# Nanobody mutations against a Haladaptatus HTH DNA binding domain-containing protein

Target sequence: MPTIIEFTVPADEFPLGQIFQDFPDVEIELERMIPTNHALIPYFWVWGPKITNIAAHFKDNPAVQSVDFVDEVEGGGLFRTKWNTDVEGILKGIAEIDIVLLSATGSETKWQFELRTVDSTGITQFQRYCKDNNIDITITRLYALSEMRTGEQYHITTDQEEALIAAFEAGYFNEPREVTLKDIAQEMEITRQSLAARLRRGYRNLIANTLLHETE

Starting nanobody (VHH), numbered sequentially along the chain: QVQLVESGGGLVQAGGSLRLSCAASGSTSNINSMGWYRQAPGKQRELVAVINKDGSIFYADSVEGRSTISSDNAKNTVYLQLSSLKPEDTAVYYCNAIPRSEEIRGRYQDYWGQGTQVTVSS

This is the structural model for those sequences.
């Protein structure tokens, strides 16, 4: 069963964490990539005020060879770096163990990581790596995923999923709408009332499990 | 909805043992993982042990070799046996249940109990 681990480390466990001494109000987010043997993640976002002043401070970082400002959005900027080689630590551990980095964010106090493994053995291996390398992790959440069917992750029945997909593919959700519930129900060989009920229950479950994070 | 009720906390002398129980009620068929977390004063909440629906088990380093997590599926109850207790095991222990969901950061549901105090005296 695929397993998720969420954990924190102190801010200085990753080389970019030195910047927080001078810029305590920013947050750093690593671009979502799987690290390779050839390079660390070359892209990162910086969120917060005064991002144009930050590039110079990365040049003083011993783990960073160069930093380029790539793009600006509201409230943040994207940067590209060339890392100095032989950077040891948590990203090297992630790259050497068969695990997927889902997110990594850093602030003045800590880095927060979210990893996905094929099963719980990958998490045990990663915890061993951290212990052997004196990386102080605090595991804040750990759980298995169930990915048997797309609808199950949102608590949608097979009938609800079928109705939602049929309505979507027929153009019911388009603007302007391309079909009626009557047309879809006739193709599915059910009543219009039955289709409407399935769609409404499907919407409710999607909203509860995506926007509200809860199912009744 | 899922409700979690912890029991078994209390005061125990160092070197002693304690068994925590967490009974789940409500819509329990969707639960994929159950576990125990603890929070000492001034510290962040941390994992103690997790048991997954497939029977796989994980222990935090701080309690490995001193704890056993188990489940009774007929009672929807998860147990944490702690032995060789130390003063640093003093914390509020929380039961956690995670329903079947695909995680996206900030897009998943947890259920938490109210917590039970464990105090280990020398």
């Amino acid at each position: 069963m695929p397993t998720i681990i969420e954990f924190t480390v102190p801010a200085d466990e990753f080389p970019l964490g030195q910047i927080f001494q001078d810029f305590p109000d920013v947050e750093i987010e690593l671009e979502r990539m799987i690290p390779t043997n050839h390079a660390l993640i070359p892209y990162f976002w910086v969120w917060g005020p005064k991002i144009t002043n930050i590039a110079a401070h990365f040049k003083d970082n011993p783990a960073v060879q160069s930093v380029d400002f790539v793009d600006e959005v509201e409230g943040g900027g994207l940067f590209r770096t060339k890392w100095n080689t032989d950077v040891e630590g948590i990203l090297k551990g992630i790259a050497e163990i068969d695990i997927v980095l889902l997110s990594a964010t850093g602030s003045e106090t800590k880095w927060q990581f979210e990893l996905r493994t094929v099963d719980s053995t990958g998490i045990t291996q990663f915890q061993r790596y951290c212990k052997d390398n004196n990386i102080d992790i605090t595991i804040t959440r750990l759980y298995a995923l169930s990915e048997m069917r797309t609808g199950e992750q949102y608590h949608i029945t097979t009938d609800q999923e079928e109705a939602l997909i049929a309505a979507f593919e027929a153009g019911y959700f388009n603007e302007p709408r391309e079909v009626t519930l009557k047309d879809i129900a006739q193709e599915m060989e059910i009543t219009r009332q039955s289709l409407a009920a399935r769609l409404r229950r499907g919407y409710r479950n999607l909203i509860a499990n995506t926007l509200l994070h809860e199912t009744e | 909805q899922v409700q979690l009720v912890e029991s078994g906390g209390g005061l125990v002398q160092a070197g002693g043992s304690l068994r925590l129980s967490c009974a789940a009620s409500g819509s329990t068929s969707n639960i994929n993982s159950m576990g125990w977390y603890r929070q000492a004063p001034g510290k962040q909440r941390e994992l103690v042990a997790v048991i997954n629906k497939d029977g796989s088990i994980f222990y935090a380093d701080s309690v490995e070799g001193r704890s056993t997590i188990s489940s009774d599926n007929a009672k929807n109850t998860v147990y944490l046996q702690l032995s060789s207790l130390k003063p640093e095991d003093t914390a509020v222990y929380y039961c956690n249940a995670i329903p079947r969901s695909e995680e996206i950061r900030g897009r998943y549901q947890d259920y938490w109990g109210q917590g039970t105090q464990v105090t280990v005296s020398s």

All structures and effects on binding were computational predictions, not measurements.

## V50M and D54V

Following V50M and D54V in CDR2, the complex was predicted to be less stable than with the starting sequence, which remained the parent. Binder Val50 had rested against target Leu142, and binder Asp54 against target Met1. The variant could not be placed reliably, so crowding by the longer methionine was only one possible cause.

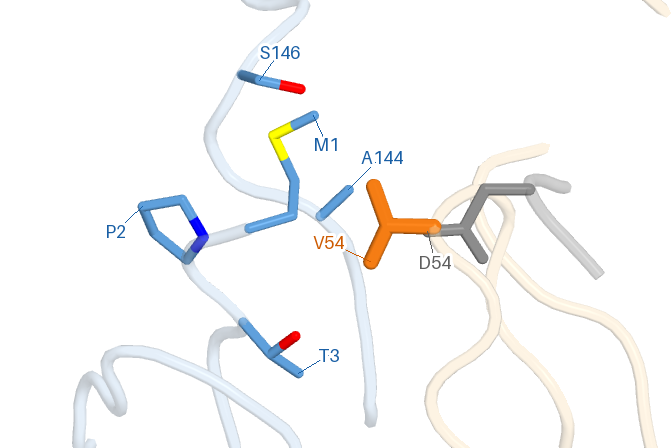
D54V, with the old side chain gray, the new one orange, and target residues including Met1, Thr3 and Ala144 blue. In every panel, a dashed line is a polar contact in that particular model; a bond that most other predictions lack is treated as absent in the text.

## F58A and E103M

Relative to the parent sequence, F58A (CDR2) with E103M (CDR3) was predicted to be highly detrimental to binding. Binder Phe58 had covered target Ile123, Ile139 and Leu142, whereas binder Glu103 only grazed target Leu145. Removing the ring from that hydrophobic patch was the likelier cause, but neither mutation was tested alone and the new pose was uncertain.

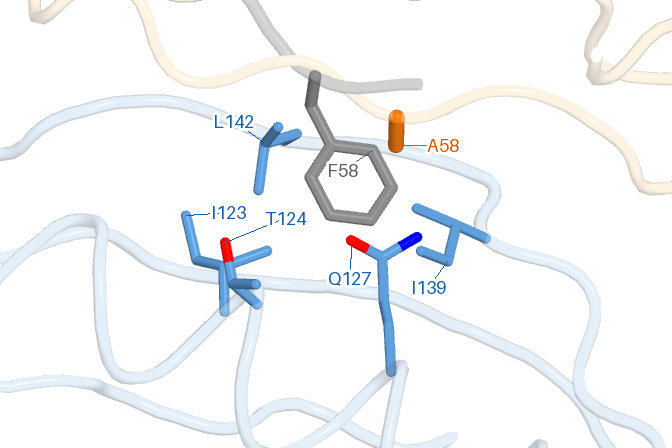
F58A beside target Ile123, Thr124, Gln127, Ile139 and Leu142.

## E102P

Once E102P was in CDR3, predicted affinity was higher, and this variant became the parent sequence. Binder Glu102 had leaned on target Gln153, while the proline made no lasting contact. Elsewhere, the backbone of binder Asp61 gained a hydrogen bond to target Gln127. Proline restricts the backbone, so it may have helped by shaping the loop.

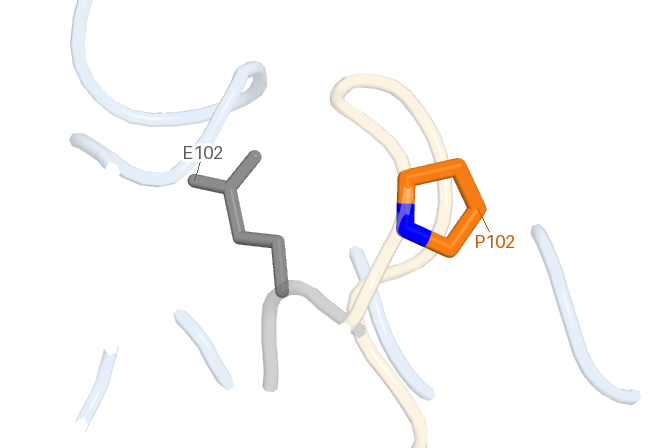
E102P, with the old binder overlaid on the new pose and no target residue near enough to draw.

## K53S and R100P

Benchmarked against the parent sequence, the variant with K53S (CDR2) and R100P (CDR3) ranked higher for predicted binding, and both mutations were carried forward. Binder Lys53 had lacked a steady partner, and serine only brushed target Met1. Binder Arg100 had skimmed target Ser146 and Glu147, whereas proline settled against Ser146. The pose shifted, and binder Tyr108 traded contact with target Tyr143 for a hydrogen bond to the backbone of target Gln153. The compact proline may have suited this target loop, though either mutation could have contributed.

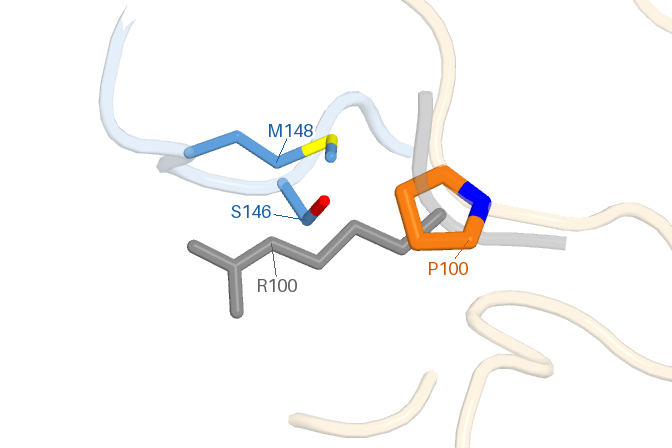
R100P near target Ser146 and Met148, with the old binder overlaid on the new pose.

## S33V and I98W

For S33V (CDR1) with I98W (CDR3), binding was expected to fall sharply. Binder Ser33 had touched target Tyr143 and hydrogen-bonded to the backbone of target Ala144, while binder Ile98 lay against target Arg141 and Tyr143. No reliable pose emerged. Valine lacks serine's hydroxyl, and tryptophan may have been too bulky to fit against this strand.

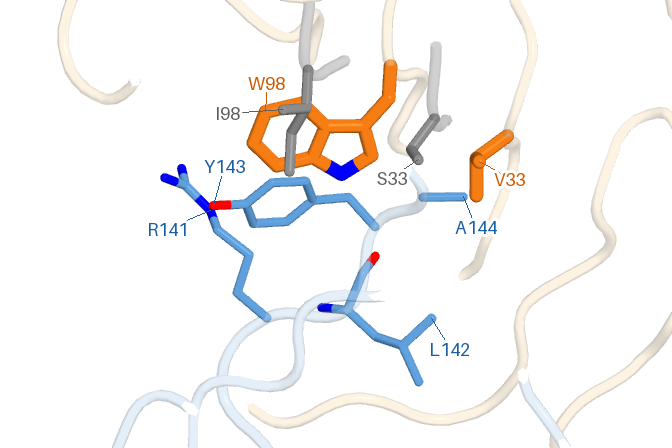
I98W and S33V along target Arg141, Leu142, Tyr143 and Ala144.

## P100I and D110G

With P100I and D110G applied in CDR3, modelled binding was greatly reduced. Isoleucine scarcely reached target Ser146, where the proline had rested. Glycine lost the salt bridge and packing between binder Asp110 and target Arg141, and in the shifted pose binder Asp61 left target Gln127. Losing the charge pair plausibly mattered, but its share was not isolated.

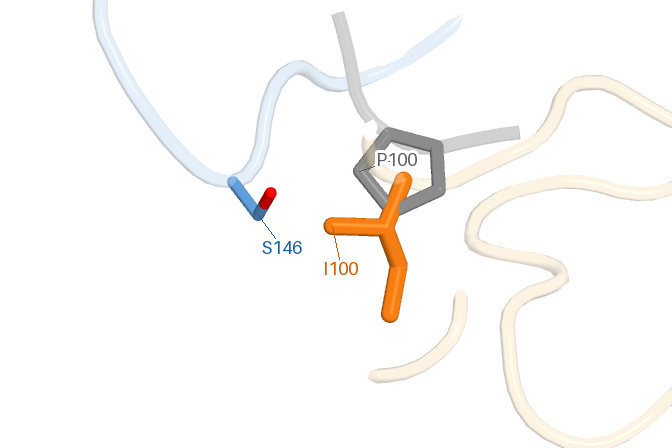
P100I near target Ser146, with the old binder overlaid on the new pose.

## N32S and S33H

Following N32S and S33H in CDR1, the modelled complex was much less stable. Binder Asn32 had hydrogen-bonded to the backbone of target Ala144 and touched target Ser146, and the shorter serine held neither. Binder His33 kept the contacts of Ser33 and added packing against target Ala144, but binder Ile98 lost contact with target Arg141. Lost reach at position 32 or added bulk at 33 could have been responsible.

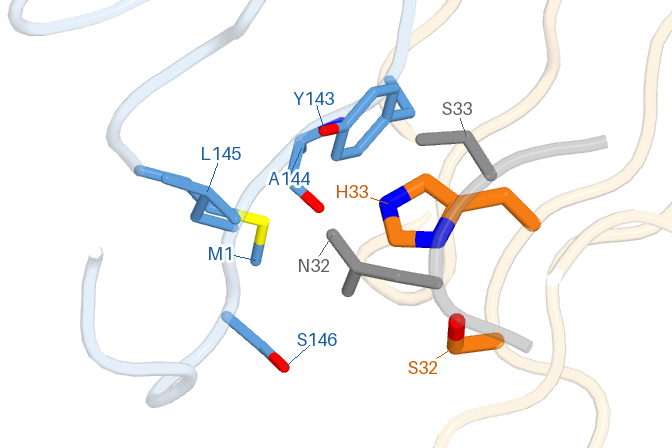
S33H and N32S beside target Tyr143, Ala144, Leu145 and Ser146.

## S56T and P102A

Relative to the parent sequence, S56T (CDR2) with P102A (CDR3) was predicted to be strongly detrimental. Binder residue 56 only grazed target Ser120, as either serine or threonine. Binder Pro102 had come to rest on target Gln153 in the parent sequence, and alanine lost that contact. The hydrogen bond from binder Asp61 to target Gln127 also disappeared. A more flexible CDR3 was one plausible explanation.

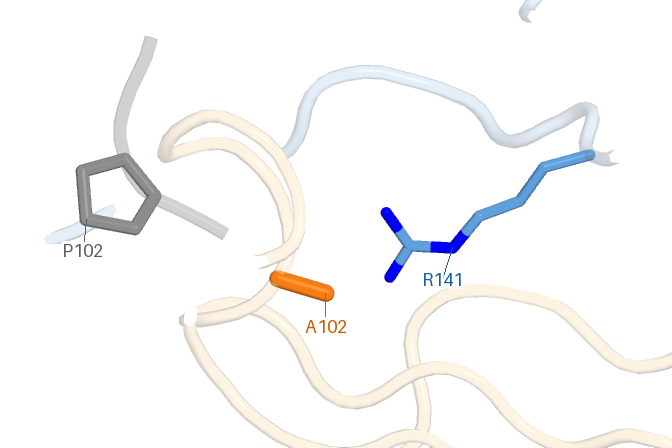
P102A with target Arg141, the old binder overlaid on the new pose.

## P100L

Once P100L was in CDR3, predicted affinity was lower. Leucine made only glancing contact with target Ser146, the proline's partner. As the pose moved, binder Glu103 left target Leu145, and binder Tyr108 lost its hydrogen bond to the backbone of target Gln153. This single mutation suggested that proline's shape mattered more than hydrophobicity, consistent with the earlier isoleucine variant.

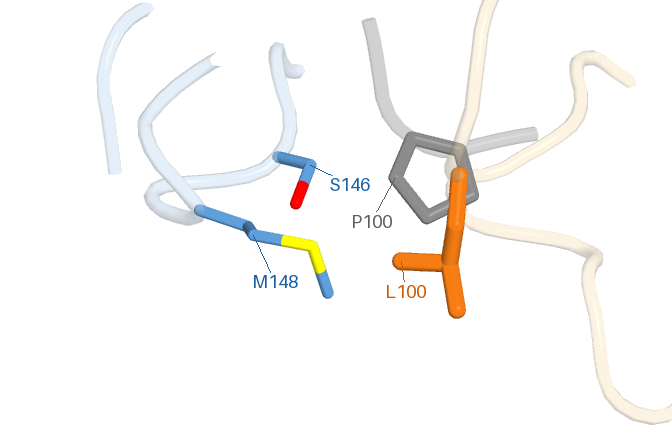
P100L beside target Ser146 and Met148.

## E103Y and R105P

Benchmarked against the parent sequence, the variant with E103Y and R105P in CDR3 ranked about equally for predicted binding and was not kept. Binder Glu103 had formed a salt bridge with target Arg116 and touched target Leu145, while tyrosine merely brushed target Gln153. Binder Arg105 had lain against target Tyr154, which proline hardly reached. Those contacts may have been dispensable, or offset by gains such as binder Tyr108 meeting target Tyr143.

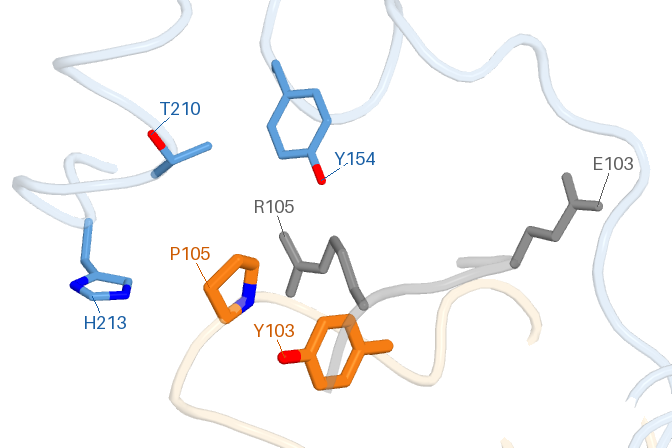
R105P and E103Y with target Tyr154, Thr210 and His213, the old binder overlaid on the new pose.

## N32D

For N32D in CDR1, binding was expected to hold roughly level, and the parent sequence stayed. Binder Asn32 had hydrogen-bonded to the backbone of target Ala144. Aspartate instead bonded to the backbone and side chain of target Ser146 and touched target Met1 and Leu145. The pose shifted, and binder Ser33 also lost its bond to target Ala144. The new polar contacts apparently balanced the losses.

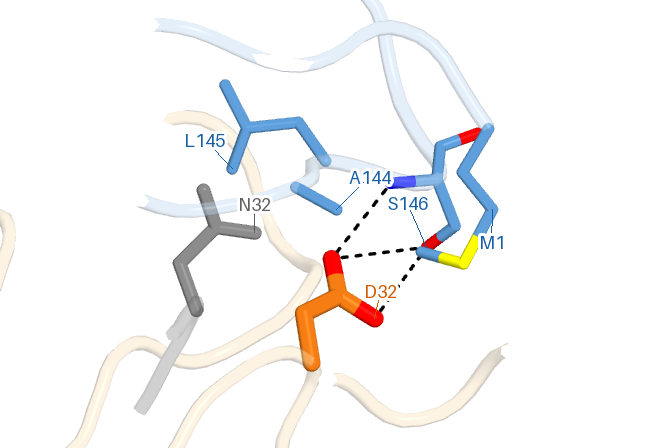
N32D among target Met1, Ala144, Leu145 and Ser146.

## N52D and G106E

With N52D (CDR2) and G106E (CDR3) applied, predicted binding was greatly reduced. Binder Asp52 stayed against target Ala144 but lost asparagine's hydrogen bond to its backbone. Binder residue 106 had no steady partner before or after. In the altered pose, binder Phe58 and Asp61 lost interactions with target Gln127. An unpaired charge at the interface or the loss of glycine's flexibility could have been costly.

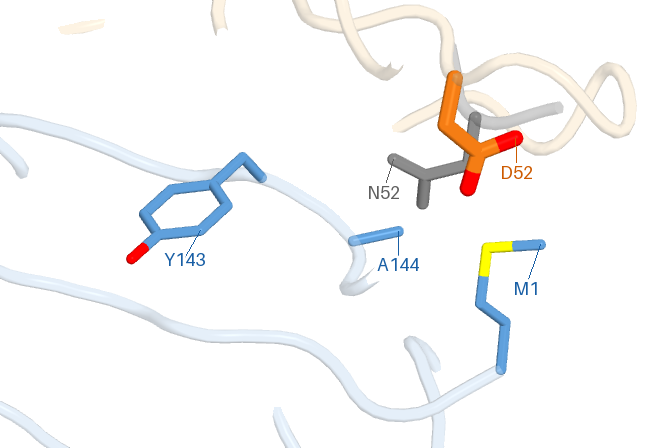
N52D beside target Met1, Tyr143 and Ala144.

## N32L

Following N32L in CDR1, the complex was predicted to be less stable. Leucine kept contact with target Ser146, but the hydrogen bond to the backbone of target Ala144 was lost. The pose shifted, and binder Ser33 moved its bond from the backbone of target Ala144 to that of Leu142. Alongside the serine and aspartate variants, this suggested that position 32 needed a polar group with enough reach.

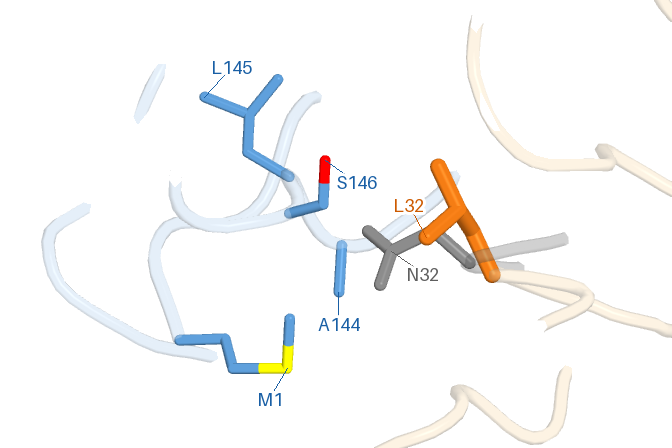
N32L among target Met1, Ala144, Leu145 and Ser146.

## N32D and E103Y

Relative to the parent sequence, N32D (CDR1) with E103Y (CDR3) was predicted to be detrimental to binding. Binder Asp32 again bonded to target Ser146 in place of Ala144. Binder Tyr103 lay against target Met148, giving up glutamate's salt bridge to target Arg116, and binder Pro102 and Tyr108 lost their interactions with target Gln153. Since N32D alone had been about neutral, the tyrosine appeared costly in this combination.

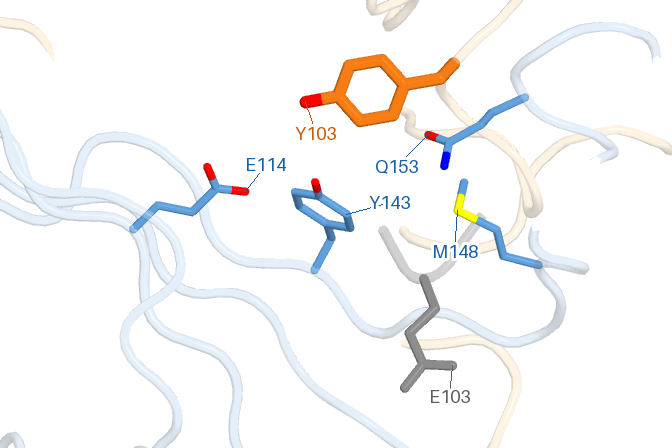
E103Y near target Tyr143, Met148 and Gln153, with the old binder overlaid on the new pose.

## S53R and E103Y

Once S53R (CDR2) and E103Y (CDR3) were in the sequence, predicted affinity was essentially unchanged, and neither was kept. Binder Ser53 had grazed target Met1, and arginine found no steady partner. Binder residue 103 exchanged target Arg116 and Leu145 for Arg149. In the shifted pose, binder Tyr108 gained contact with target Arg141 and Tyr143, perhaps compensating. The changing partners of binder Tyr103 across variants suggested that it had no defined pocket.

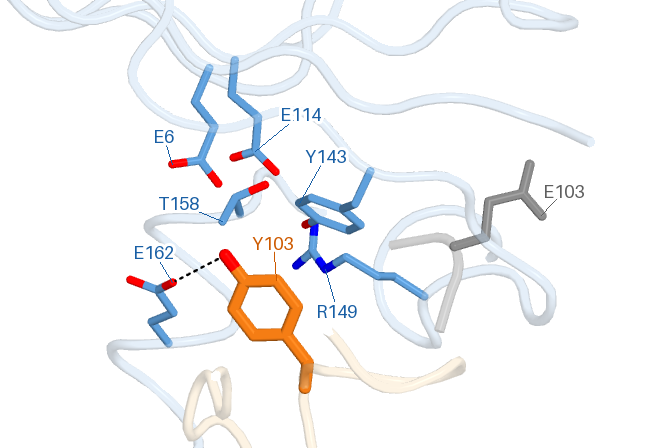
E103Y near target Glu114, Tyr143 and Arg149, with the old binder overlaid on the new pose.

## N52L and R105P

Benchmarked against the parent sequence, the variant with N52L (CDR2) and R105P (CDR3) ranked higher for predicted binding and replaced it. Binder Leu52 gave up asparagine's hydrogen bond to the backbone of target Ala144 and nestled against target Leu142 and Tyr143, suitable partners for a nonpolar side chain. Binder residue 105 left target Tyr154 and, as proline, bonded through its backbone to target Thr150. The pose shifted, with binder Asp54 leaving target Met1 to hydrogen-bond with target Ser120. R105P had earlier been part of a neutral pair, which hinted at a role for the leucine without isolating it.

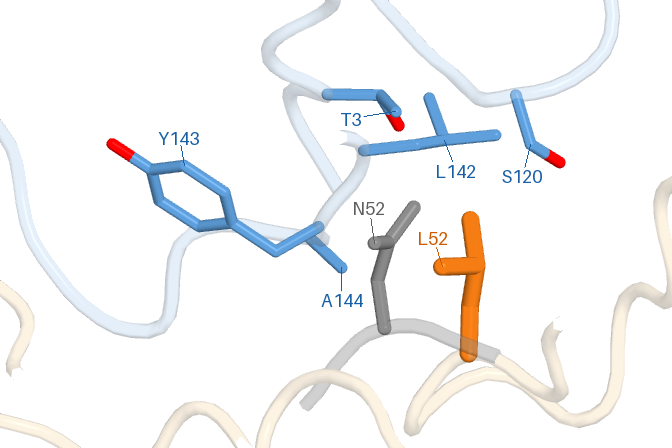
N52L beside target Ser120, Leu142, Tyr143 and Ala144.

## Y59Q and D110E

For Y59Q (CDR2) with D110E (CDR3), binding was expected to fall, and the parent sequence stayed. The backbone of binder Tyr59 had hydrogen-bonded to target Gln127, which the new glutamine only brushed. Binder Glu110 kept the salt bridge to target Arg141 but lost aspartate's packing against it. As the pose moved, binder Val50 left target Leu142 and binder Pro105 lost its bond to target Thr150. The longer acid may have disturbed the fit, though Y59Q could also have done so.

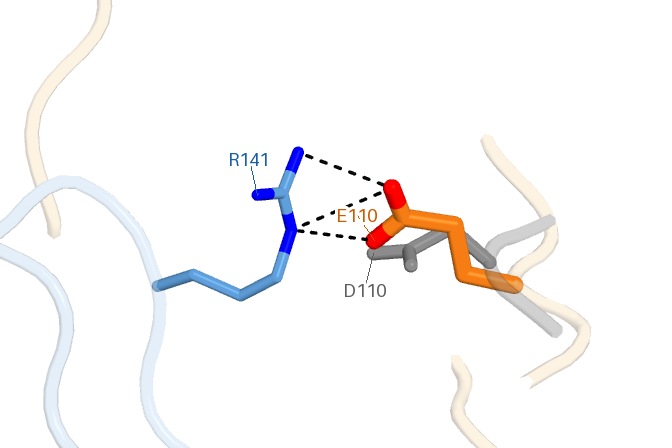
D110E beside target Arg141, with the old binder overlaid on the new pose.

## N52L, K53S, R100P, E102P and R105P together

The best design carried these five mutations. It had a confidently modelled interface and was predicted to bind far better than the starting nanobody.

Final sequence: QVQLVESGGGLVQAGGSLRLSCAASGSTSNINSMGWYRQAPGKQRELVAVILSDGSIFYADSVEGRSTISSDNAKNTVYLQLSSLKPEDTAVYYCNAIPPSPEIPGRYQDYWGQGTQVTVSS

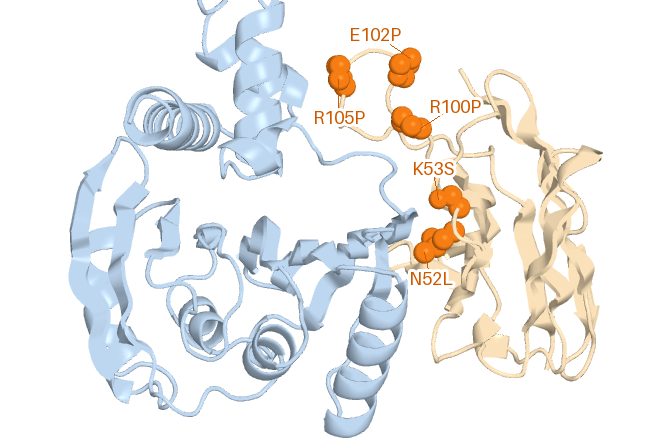
The final complex, with the target pale blue, the binder pale orange and the mutated side chains as orange spheres.

## What the target wanted from a binder

The predictions favored covering the target strand from Thr138 to Ala144. Binder Leu47, Val50, Leu52 and Phe58 surrounded target Leu142 with hydrophobic side chains, while binder Ile98 and Tyr108 met target Tyr143 and binder Asp110 paired with target Arg141. Binder framework residues Tyr37, Gln44 and Leu47 supplied hydrogen bonds but were never varied.

In CDR1, the predictions favored a hydrogen-bonding asparagine or aspartate at 32 and the small, polar Ser33. In CDR3, they favored proline at 100 and 102 and accommodated it at 105. Binder positions 53 and 103 were more permissive, depending on the accompanying mutation.

The clearest changes to avoid were leucine at binder position 32 or 100. With less certainty, because the mutations came in pairs, the predictions also disfavored removing the binder's Phe58 ring, replacing Asp110 or Gly106, placing an acid at 52, and enlarging residue 33, 50 or 98.